The target is the RNA polymerase sigma-70 factor from Mucilaginibacter.

Target sequence: MIKPDTYSDRELLIALHCGDKKAFEALYFRYFAPLSSYAFKKLQDEYVVTELVQDVFVDIWKKRETLDTDGEVAGLLYAMMRNKALHELRARIIQSKHIEEFTQLHKNDTADVLTDGLYARQMEEKMLQAVNRLSPQCKNAFTLSRYEHLSYKEIAEKMSISVNTVEKHIGKALQHLRQEFQEYHLPVIILLGLMELAIQK

Starting antibody Fv, numbered sequentially along each chain: VH: QVQLKQSGPGLVQPGGSLSITCTVSGFSLTDYGVHWVRQSPGKGLEWLGVIRSDGKTDYNTPFTSRLSINKDNSKSQVFFKMNSLQSNDTAIYYCARSTFERGPSLDYWGQGTLVTVSA VL: DIQMTQSPVILSVSPGERVSFSCRASQSVKKFLHWYQQRTNGSPRLLIKYADILQSGIPSRFSGSGSGTDFTLSINSVESEDIADYYCQQSDSLPLTFGAGTKLELK

A model of the two together, with the target as the first chain:
């Protein structure tokens, strides 16, 4: 388990190139929310966005050995996300033209776009529930690290505890979240799929 | 804040055993691997082995039959044991931390333990 | 095992001079090359990781470059506290291997 902000993006990219699972996890936790937000602005569909973010991380893992370790990992991730979002938008345009042609033949047959992203909301709700089941200290440390991007030293100062205690809280939180999501379909599929690919390789 | 503190120097008779305890602070042994490296005038810096965050070990081939690395995560201690020491095993022995399992750098080192194998 | 060859054995320079240390690997180690400083009676200290990333707390006068088989550590303006032995180490494959070192001394 790699602590947030301990390592630069460049260092995580180099370790990822070598096949380090902890570096992959650190990149995932660092970029999941920003990539989701970016894609949601384009697609307005939480379920599709979650799938595309998963696909980005599956793809970066698969091609890890060919990555340019001198490159900017944020730029790479956003470029991959943009390309997947554009591909999805193109598919929607083609599908819409097909539906328009069909509708003209059959009149007024309007397809409702699933707008609520029920599956993605269920996964987000499960993530929030898992975070809420953490002890108050673990939850606070994890939230400050994951969503506020504070270093362990900054978290220790803010919580009036030692850095060693922050490390224990974050480690316990990550272990708990891994266990919670091993049994669920989509976020755990990314972690389990990466573990299965690493074992097969 | 990250520290690795090693047990003190040892005098070992030929054929004897060496035990060094590396006590770590500022990090958890469930998150970081610990490597062992020795330094001698004849061979310089020589990697001996590693105990990883998950407890798996790898040893440098010449030492596989006589080296054992174990740990106690709750006590923050790594235990290095080497048997059948000879005079060419006289060296300073270091424990060192790494974060990544593959491609590691060794970012923090213990103070070293001088081990002398008397003739 | 991957052999690491450092040159020269000794570097003698005046304070304020730029100095470069060479490390060559017997086969490609990609970017998995690290540099350490060891002062007299001290433990090794990580300076540069992955060929060119400065370790936290290391002065910016230190820099690294290279990939594959040829690597360079540079100090752009040597200070008296830089008197030490310098080692390269590869981590592309086990066993981890170190160079024999280069001693930096002041004239």
């Amino acid at each position: 388990m790699i602590k947030p902000d301990t390592y630069s993006d460049r260092e995580l990219l180099i370790a990822l190139h070598c096949g380090d699972k902890k570096a992959f996890e650190a990149l995932y936790f660092r970029y999941f929310a920003p990539l989701s937000s970016y894609a949601f602005k384009k697609l307005q569909d939480e379920y599709v966005v979650t799938e595309l973010v998963q696909d980005v991380f599956v793809d970066i893992w698969k091609k890890r050995e060919t990555l340019d370790t001198d490159g900017e990992v944020a730029g790479l991730l956003y470029a991959m996300m943009r390309n997947k979002a554009l591909h999805e938008l193109r598919a929607r345009i083609i599908q819409s033209k097909h539906i328009e042609e069909f509708t003209q033949l059959h009149k007024n047959d309007t397809a409702d776009v699933l707008t609520d992203g029920l599956y993605a909301r269920q996964m987000e709700e499960k993530m929030l529930q898992a975070v809420n089941r953490l002890s108050p200290q673990c939850k606070n440390a994890f939230t400050l690290s994951r969503y506020e991007h504070l270093s362990y030293k900054e978290i220790a100062e803010k919580m009036s505890i030692s850095v060693n205690t922050v490390e224990k809280h974050i480690g316990k939180a990550l272990q708990h979240l891994r266990q919670e999501f091993q049994e669920y379909h989509l976020p755990v599929i990314i972690l389990l799929g990466l573990m299965e690919l690493a074992i097969q390789k | 804040q990250v520290q690795l503190k090693q047990s003190g120097p040892g005098l070992v008779q030929p054929g004897g055993s060496l035990s060094i305890t590396c006590t770590v602070s500022g990090f958890s042994l469930t998150d970081y691997g610990v490597h062992w490296v020795r330094q001698s005038p004849g061979k310089g810096l020589e990697w001996l082995g590693v105990i990883r965050s998950d407890g798996k070990t790898d040893y440098n081939t010449p030492f596989t039959s006589r080296l054992s690395i174990n740990k106690d995560n709750s006590k923050s201690q790594v235990f290095f044991k080497m048997n059948s020491l000879q005079s060419n095993d006289t060296a300073i022995y270091y424990c060192a931390r790494s974060t990544f399992e593959r491609g590691p750098s060794l970012d923090y080192w213990g103070q070293g333990t001088l081990v002398t194998v008397s003739a | 095992d991957i052999q690491m060859t450092q040159s020269p054995v000794i570097l003698s320079v005046s304070p304020g001079e730029r100095v470069s240390f060479s490390c060559r690997a017997s086969q490609s180690v990609k970017k998995f090359l690290h540099w350490y400083q060891q002062r007299t009676n001290g433990s090794p200290r990580l300076l540069i990781k992955y060929a060119d990333i400065l370790q936290s707390g290391i002065p910016s006068r230190f820099s690294g470059s290279g990939s594959g088989t040829d690597f360079t550590l540079s100090i752009n303006s040597v200070e008296s506290e830089d008197i030490a032995d310098y080692y390269c180490q590869q981590s592309d494959s086990l066993p981890l291997t170190f160079g024999a070192g280069t001693k930096l001394e002041l004239k």

Every structure and outcome here is a computed prediction, with no experimental measurement behind it.

## Variant 1: VH 31 and 53

VH p.Asp31Trp in CDR-H1 is paired with VH p.Ser53Gly in CDR-H2. Both original residues hydrogen-bond to target Lys22, Asp31 through its backbone. In this variant, the predicted interaction with the target is roughly preserved, and the starting design remains the parent sequence.

Trp31 keeps the backbone bond and rests against Lys22, while Gly53 makes no lasting contact. The pose shifts, and VH Arg102 gains a backbone bond to target Asp20. Gains and losses may cancel.

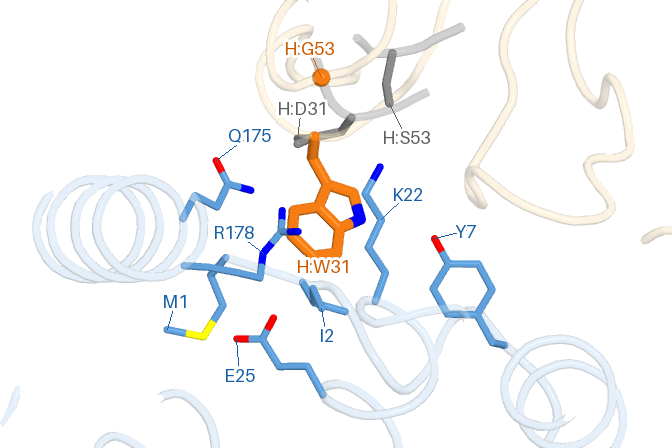
VH p.Asp31Trp and p.Ser53Gly, with old side chains in gray, new ones in orange, and target residues including Met1, Ile2 and Lys22 in blue. Here and below, any dashes link polar atoms that lie close in one sampled model; the text follows the consensus of the predictions, so the two can differ.

## Variant 2: VH 99

VH p.Thr99Trp replaces a CDR-H3 threonine that touches target Tyr7. The change is predicted to strengthen binding and enters the parent sequence.

Trp99 keeps Tyr7 and adds both packing and a backbone hydrogen bond with target Lys22. VH Glu101 also meets Lys22, while VH Arg102 contacts target Asp20 and bonds to it through the backbone. The broad indole probably fills space that threonine cannot, helping to seat the loop.

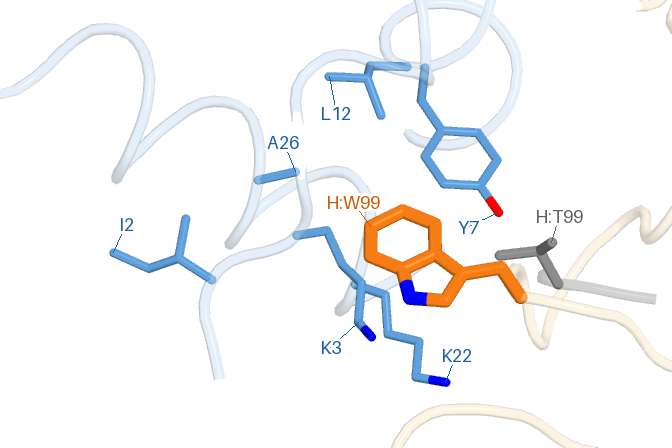
VH p.Thr99Trp with target Ile2, Tyr7, Leu12 and Lys22.

## Variant 3: VL 32

VL p.Phe32Pro changes a CDR-L1 residue lying against target Ile14 and Cys18. We would expect this variant to bind more strongly than the parent sequence, and it is carried forward.

Pro32 touches only Cys18. VH Ser53 regains its bond to target Lys22, but VH Arg102 loses a bond to the Cys18 backbone and VL Tyr50 leaves target Glu11. These contacts do not readily explain the gain, although a compact, rigid proline may favor a suitable loop shape.

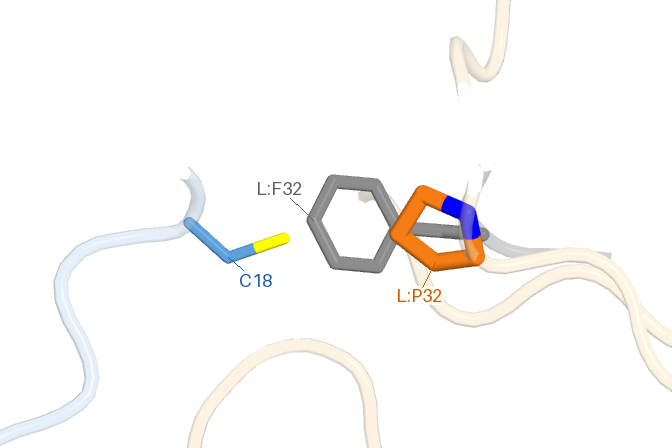
VL p.Phe32Pro beside target Cys18, with the old binder overlaid on the new pose.

## Variant 4: VH 100 and VL 30

VH p.Phe100Leu comes with VL p.Lys30Thr. In CDR-H3, Phe100 sits among target Tyr7, Glu11, Leu12, Ala15, Asp20 and Ala23, while Lys30 in CDR-L1 touches target His17. If tested, this variant is expected to come out behind the parent sequence, so neither change is kept.

Leu100 reaches only Ala15 and Asp20, Thr30 has no stable partner, and VH Ser53 loses its bond to target Lys22. Other residues pick up some packing. Leucine probably underfills the phenyl ring's site, though the two changes cannot be separated.

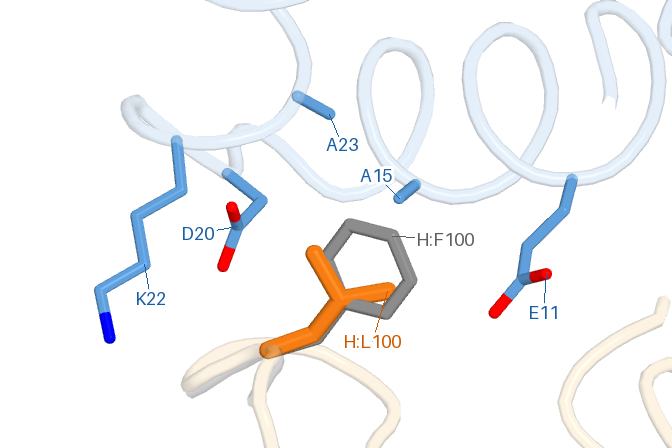
VH p.Phe100Leu with target Glu11, Ala15, Asp20 and Ala23, the old binder overlaid on the new pose.

## Variant 5: VL 32

VL p.Pro32Lys is made where proline contacts target Cys18. The predicted outcome for binding is a steep decline, and Pro32 stays.

Lys32 still touches Cys18, while VH Ser53 loses its bond to target Lys22. Phenylalanine, proline and lysine all reach Cys18, so that contact cannot explain their order. Lost rigidity or another positive charge beside VL Lys30 and Lys31 may be responsible.

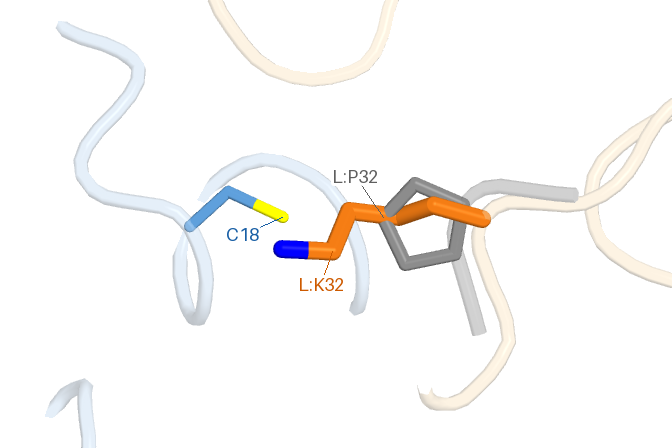
VL p.Pro32Lys beside target Cys18.

## Variant 6: VH 100

VH p.Phe100Arg replaces the ring that spans target residues including Tyr7, Leu12, Ala15 and Ala23. The predicted interface is far worse than that of the parent sequence, and the change is dropped.

The complex cannot be placed reliably, so no new contacts can be assigned. Despite the nearby target Glu11 and Asp20, the site probably needs a nonpolar group, since burying a charge is costly.

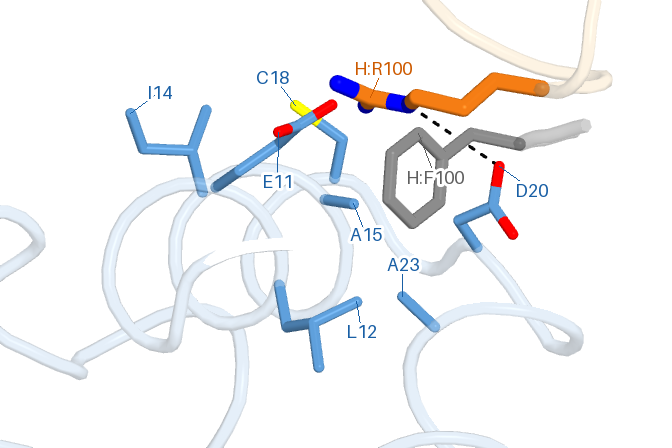
VH p.Phe100Arg with target Glu11, Leu12, Ala15 and Asp20.

## Variant 7: VH 53 and 99

VH p.Ser53Ala accompanies the reversion VH p.Trp99Thr. Ser53 hydrogen-bonds to target Lys22, while Trp99 lies against target Tyr7 and Lys22 and makes a backbone bond to the latter. In this variant, the modelled interaction is greatly weakened, and the parent sequence stands.

Ala53 only grazes Lys22, and Thr99 just brushes target Ile2 and Tyr7. Variant 2 suggests that removing tryptophan contributes, but losing the serine hydroxyl may also matter.

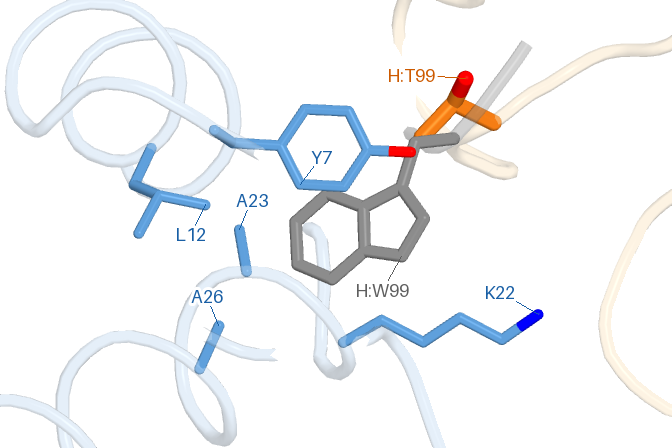
VH p.Trp99Thr with target Tyr7, Leu12 and Lys22.

## Variant 8: VH 26 and VL 49

VH p.Gly26Gln alters a CDR-H1 position with no regular target contact, and VL p.Lys49Phe replaces a framework lysine that packs and forms a salt bridge with target Glu11. Together they are predicted to weaken binding, and both are set aside.

Gln26 finds no partner, and Phe49 touches Glu11 without pairing its charge. The pose moves, giving VH Trp99 target Leu12 and Ala23, while VH Phe100 loses target Leu12 and Asp20. The missing salt bridge is a plausible cause, though it is not tested alone.

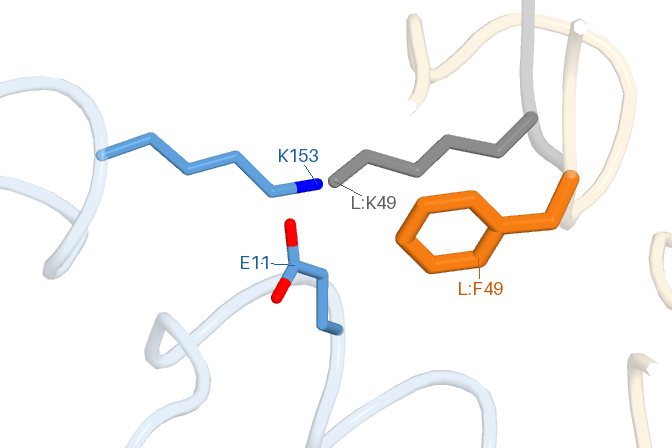
VL p.Lys49Phe with target Glu11 and Lys153.

## Variant 9: VH 102

VH p.Arg102Tyr changes a CDR-H3 residue that runs along target Cys18, Gly19 and Asp20, with a backbone bond to Asp20. We would expect weaker binding than with the parent sequence, so tyrosine is not adopted.

Tyr102 makes the same contacts, which leaves the decline unexplained. A flexible, positive side chain may suit the surroundings of the acidic Asp20 better than a neutral ring.

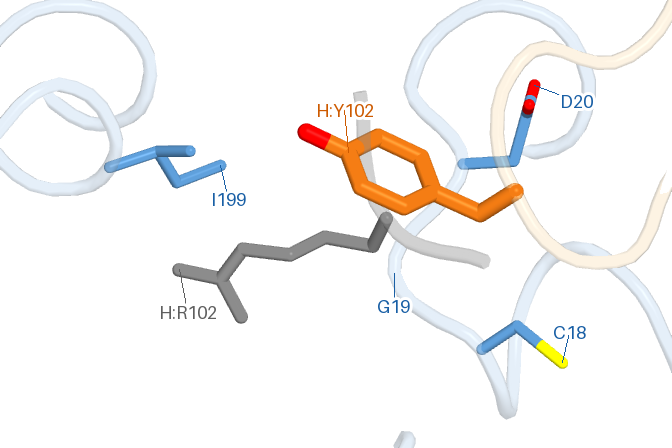
VH p.Arg102Tyr with target Cys18, Gly19 and Asp20.

## Variant 10: VH 102 and 105

VH p.Arg102Lys is combined with VH p.Ser105Phe, also in CDR-H3. Arg102 contacts target Cys18 through Asp20, whereas Ser105 has no consistent partner. If tested, the pair is expected to come out far ahead, and both changes enter the parent sequence.

Lys102 retains arginine's contacts and charge, and Phe105 settles against target Tyr7. VL Lys31 now meets target Ile14, and VL Tyr50 returns to target Glu11. Added aromatic packing around Tyr7 is an attractive explanation, but neither change can be credited alone.

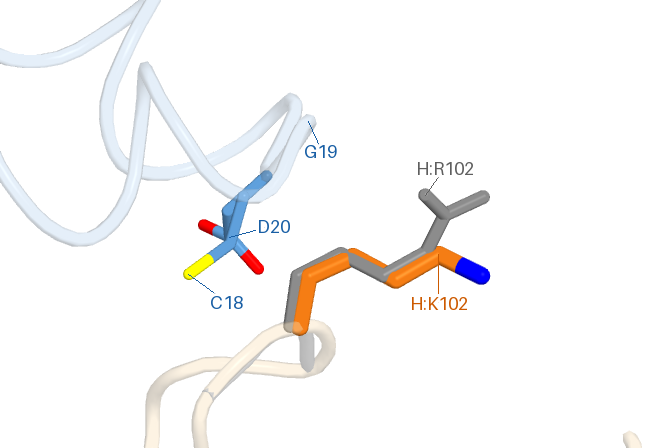
VH p.Arg102Lys with target Cys18, Gly19 and Asp20, the old binder overlaid on the new pose.

## Variant 11: VH 53

VH p.Ser53Leu removes the hydroxyl that bonds to target Lys22. The predicted result is a decline in binding, and serine is retained.

Leu53 hardly reaches Lys22. VH Asp31, Phe100 and Glu101 lose their packing with target Met1, Glu11 and Lys22, respectively. A bulkier, nonpolar side chain cannot accept the lysine's hydrogen bond and may unsettle neighboring loops.

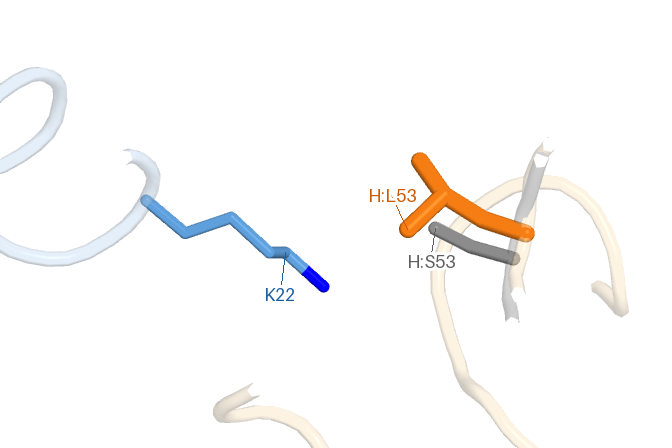
VH p.Ser53Leu beside target Lys22.

## Variant 12: VL 31

VL p.Lys31Trp replaces a CDR-L1 lysine that touches target Ile14 and lies near the similarly charged target Arg10. The computed interface is much poorer than that of the parent sequence, so Lys31 remains.

Trp31 contacts target Ile14, His17 and Thr69. However, VL Lys30 loses His17, VL Lys49 loses packing with target Glu11, and VH Ser53 loses its bond to target Lys22. The indole may displace useful interactions, outweighing any relief of charge repulsion.

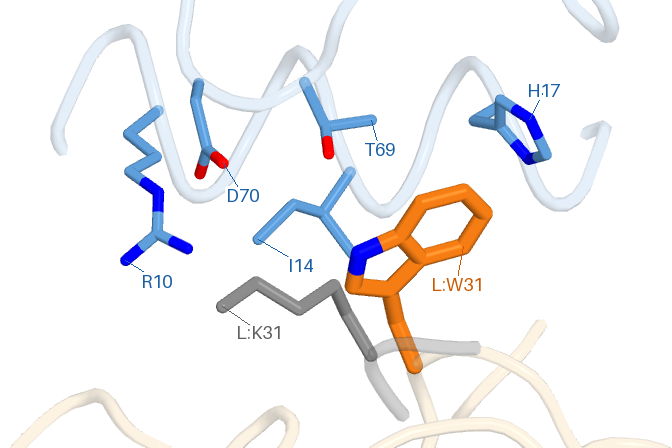
VL p.Lys31Trp with target Arg10, Ile14, His17 and Thr69.

## Variant 13: VH 99

VH p.Trp99Pro replaces a residue now touching target Ile2, Tyr7 and Lys22, with a backbone bond to Lys22. In this variant, the predicted interaction is sharply weakened, and the parent sequence keeps Trp99.

Pro99 holds only Tyr7, and VH Phe105 loses its own contact there. Like threonine, proline probably lacks the reach this position needs, and it may also distort the loop.

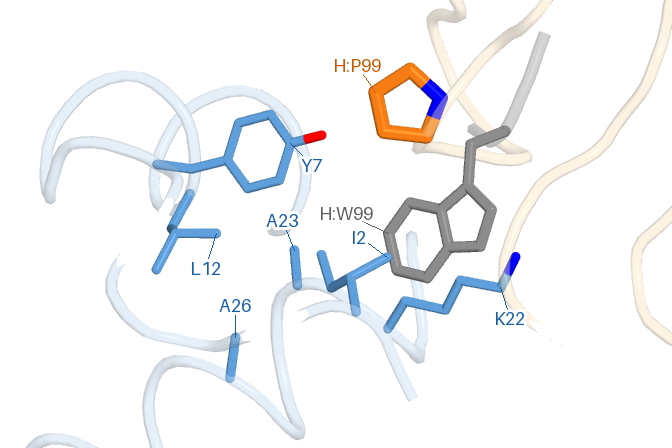
VH p.Trp99Pro with target Ile2, Tyr7 and Lys22.

## Variant 14: VH 53 and VL 53

VH p.Ser53Asp is paired with VL p.Ile53Tyr in CDR-L2. The serine bonds to target Lys22, and the isoleucine rests against target Arg10. The combination weakens predicted binding and is not carried forward.

VH Asp53 forms a salt bridge with Lys22, while VL Tyr53 hydrogen-bonds to target Ser8 and touches target Glu11. VL Lys30 and Lys31, however, lose target His17 and Ile14. The new polar contacts may not repay the lost packing and the cost of shedding water, but either change could be responsible.

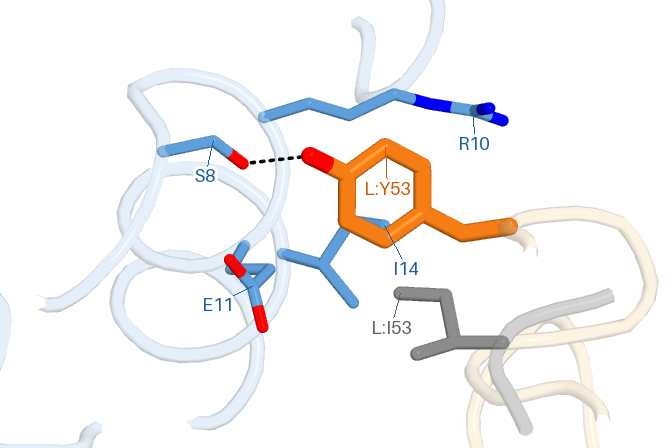
VL p.Ile53Tyr with target Ser8, Arg10, Glu11 and Ile14.

## Resulting design and target preferences

The best design is variant 10, which carries VH p.Thr99Trp, p.Arg102Lys and p.Ser105Phe with VL p.Phe32Pro. Its interface is confidently modelled, and it is predicted to bind far better than the starting design.

Final sequence: VH: QVQLKQSGPGLVQPGGSLSITCTVSGFSLTDYGVHWVRQSPGKGLEWLGVIRSDGKTDYNTPFTSRLSINKDNSKSQVFFKMNSLQSNDTAIYYCARSWFEKGPFLDYWGQGTLVTVSA VL: DIQMTQSPVILSVSPGERVSFSCRASQSVKKPLHWYQQRTNGSPRLLIKYADILQSGIPSRFSGSGSGTDFTLSINSVESEDIADYYCQQSDSLPLTFGAGTKLELK

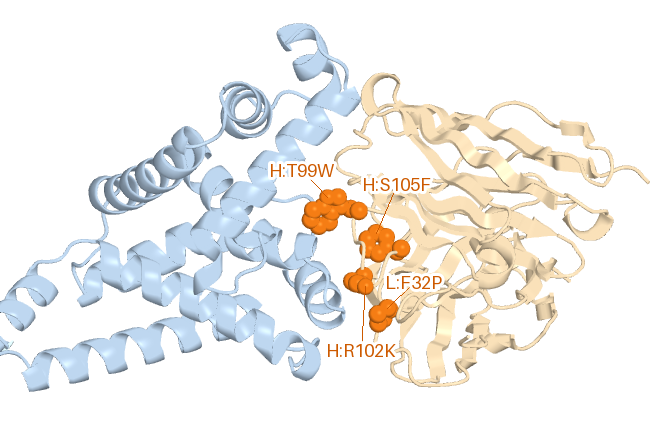
The final complex, with the target in pale blue, the binder in pale orange, and side chains that differ from the start as orange spheres.

The predictions favor an aromatic CDR-H3 core, with VH Trp99 spanning target Ile2, Tyr7 and Lys22, and VH Phe100 filling the site around target Leu12, Ala15 and Ala23. VH Lys102 along target Cys18 to Asp20 and VH Phe105 against target Tyr7 are supported as a pair.

Around this core, they favor a small polar serine at VH 53 facing target Lys22, proline at VL 32 beside target Cys18, and lysine over tryptophan at VL 31. The salt bridge from VL Lys49 to target Glu11 appears worth keeping, while the one from VL Asp52 to target Arg10 is present but untested.

They argue against shrinking VH 99, putting arginine at VH 100 or lysine at VL 32, and using leucine at VH 53 or tyrosine at VH 102. New contacts at the rim deserve caution when they come at the expense of CDR-L1 packing against target Ile14 or His17.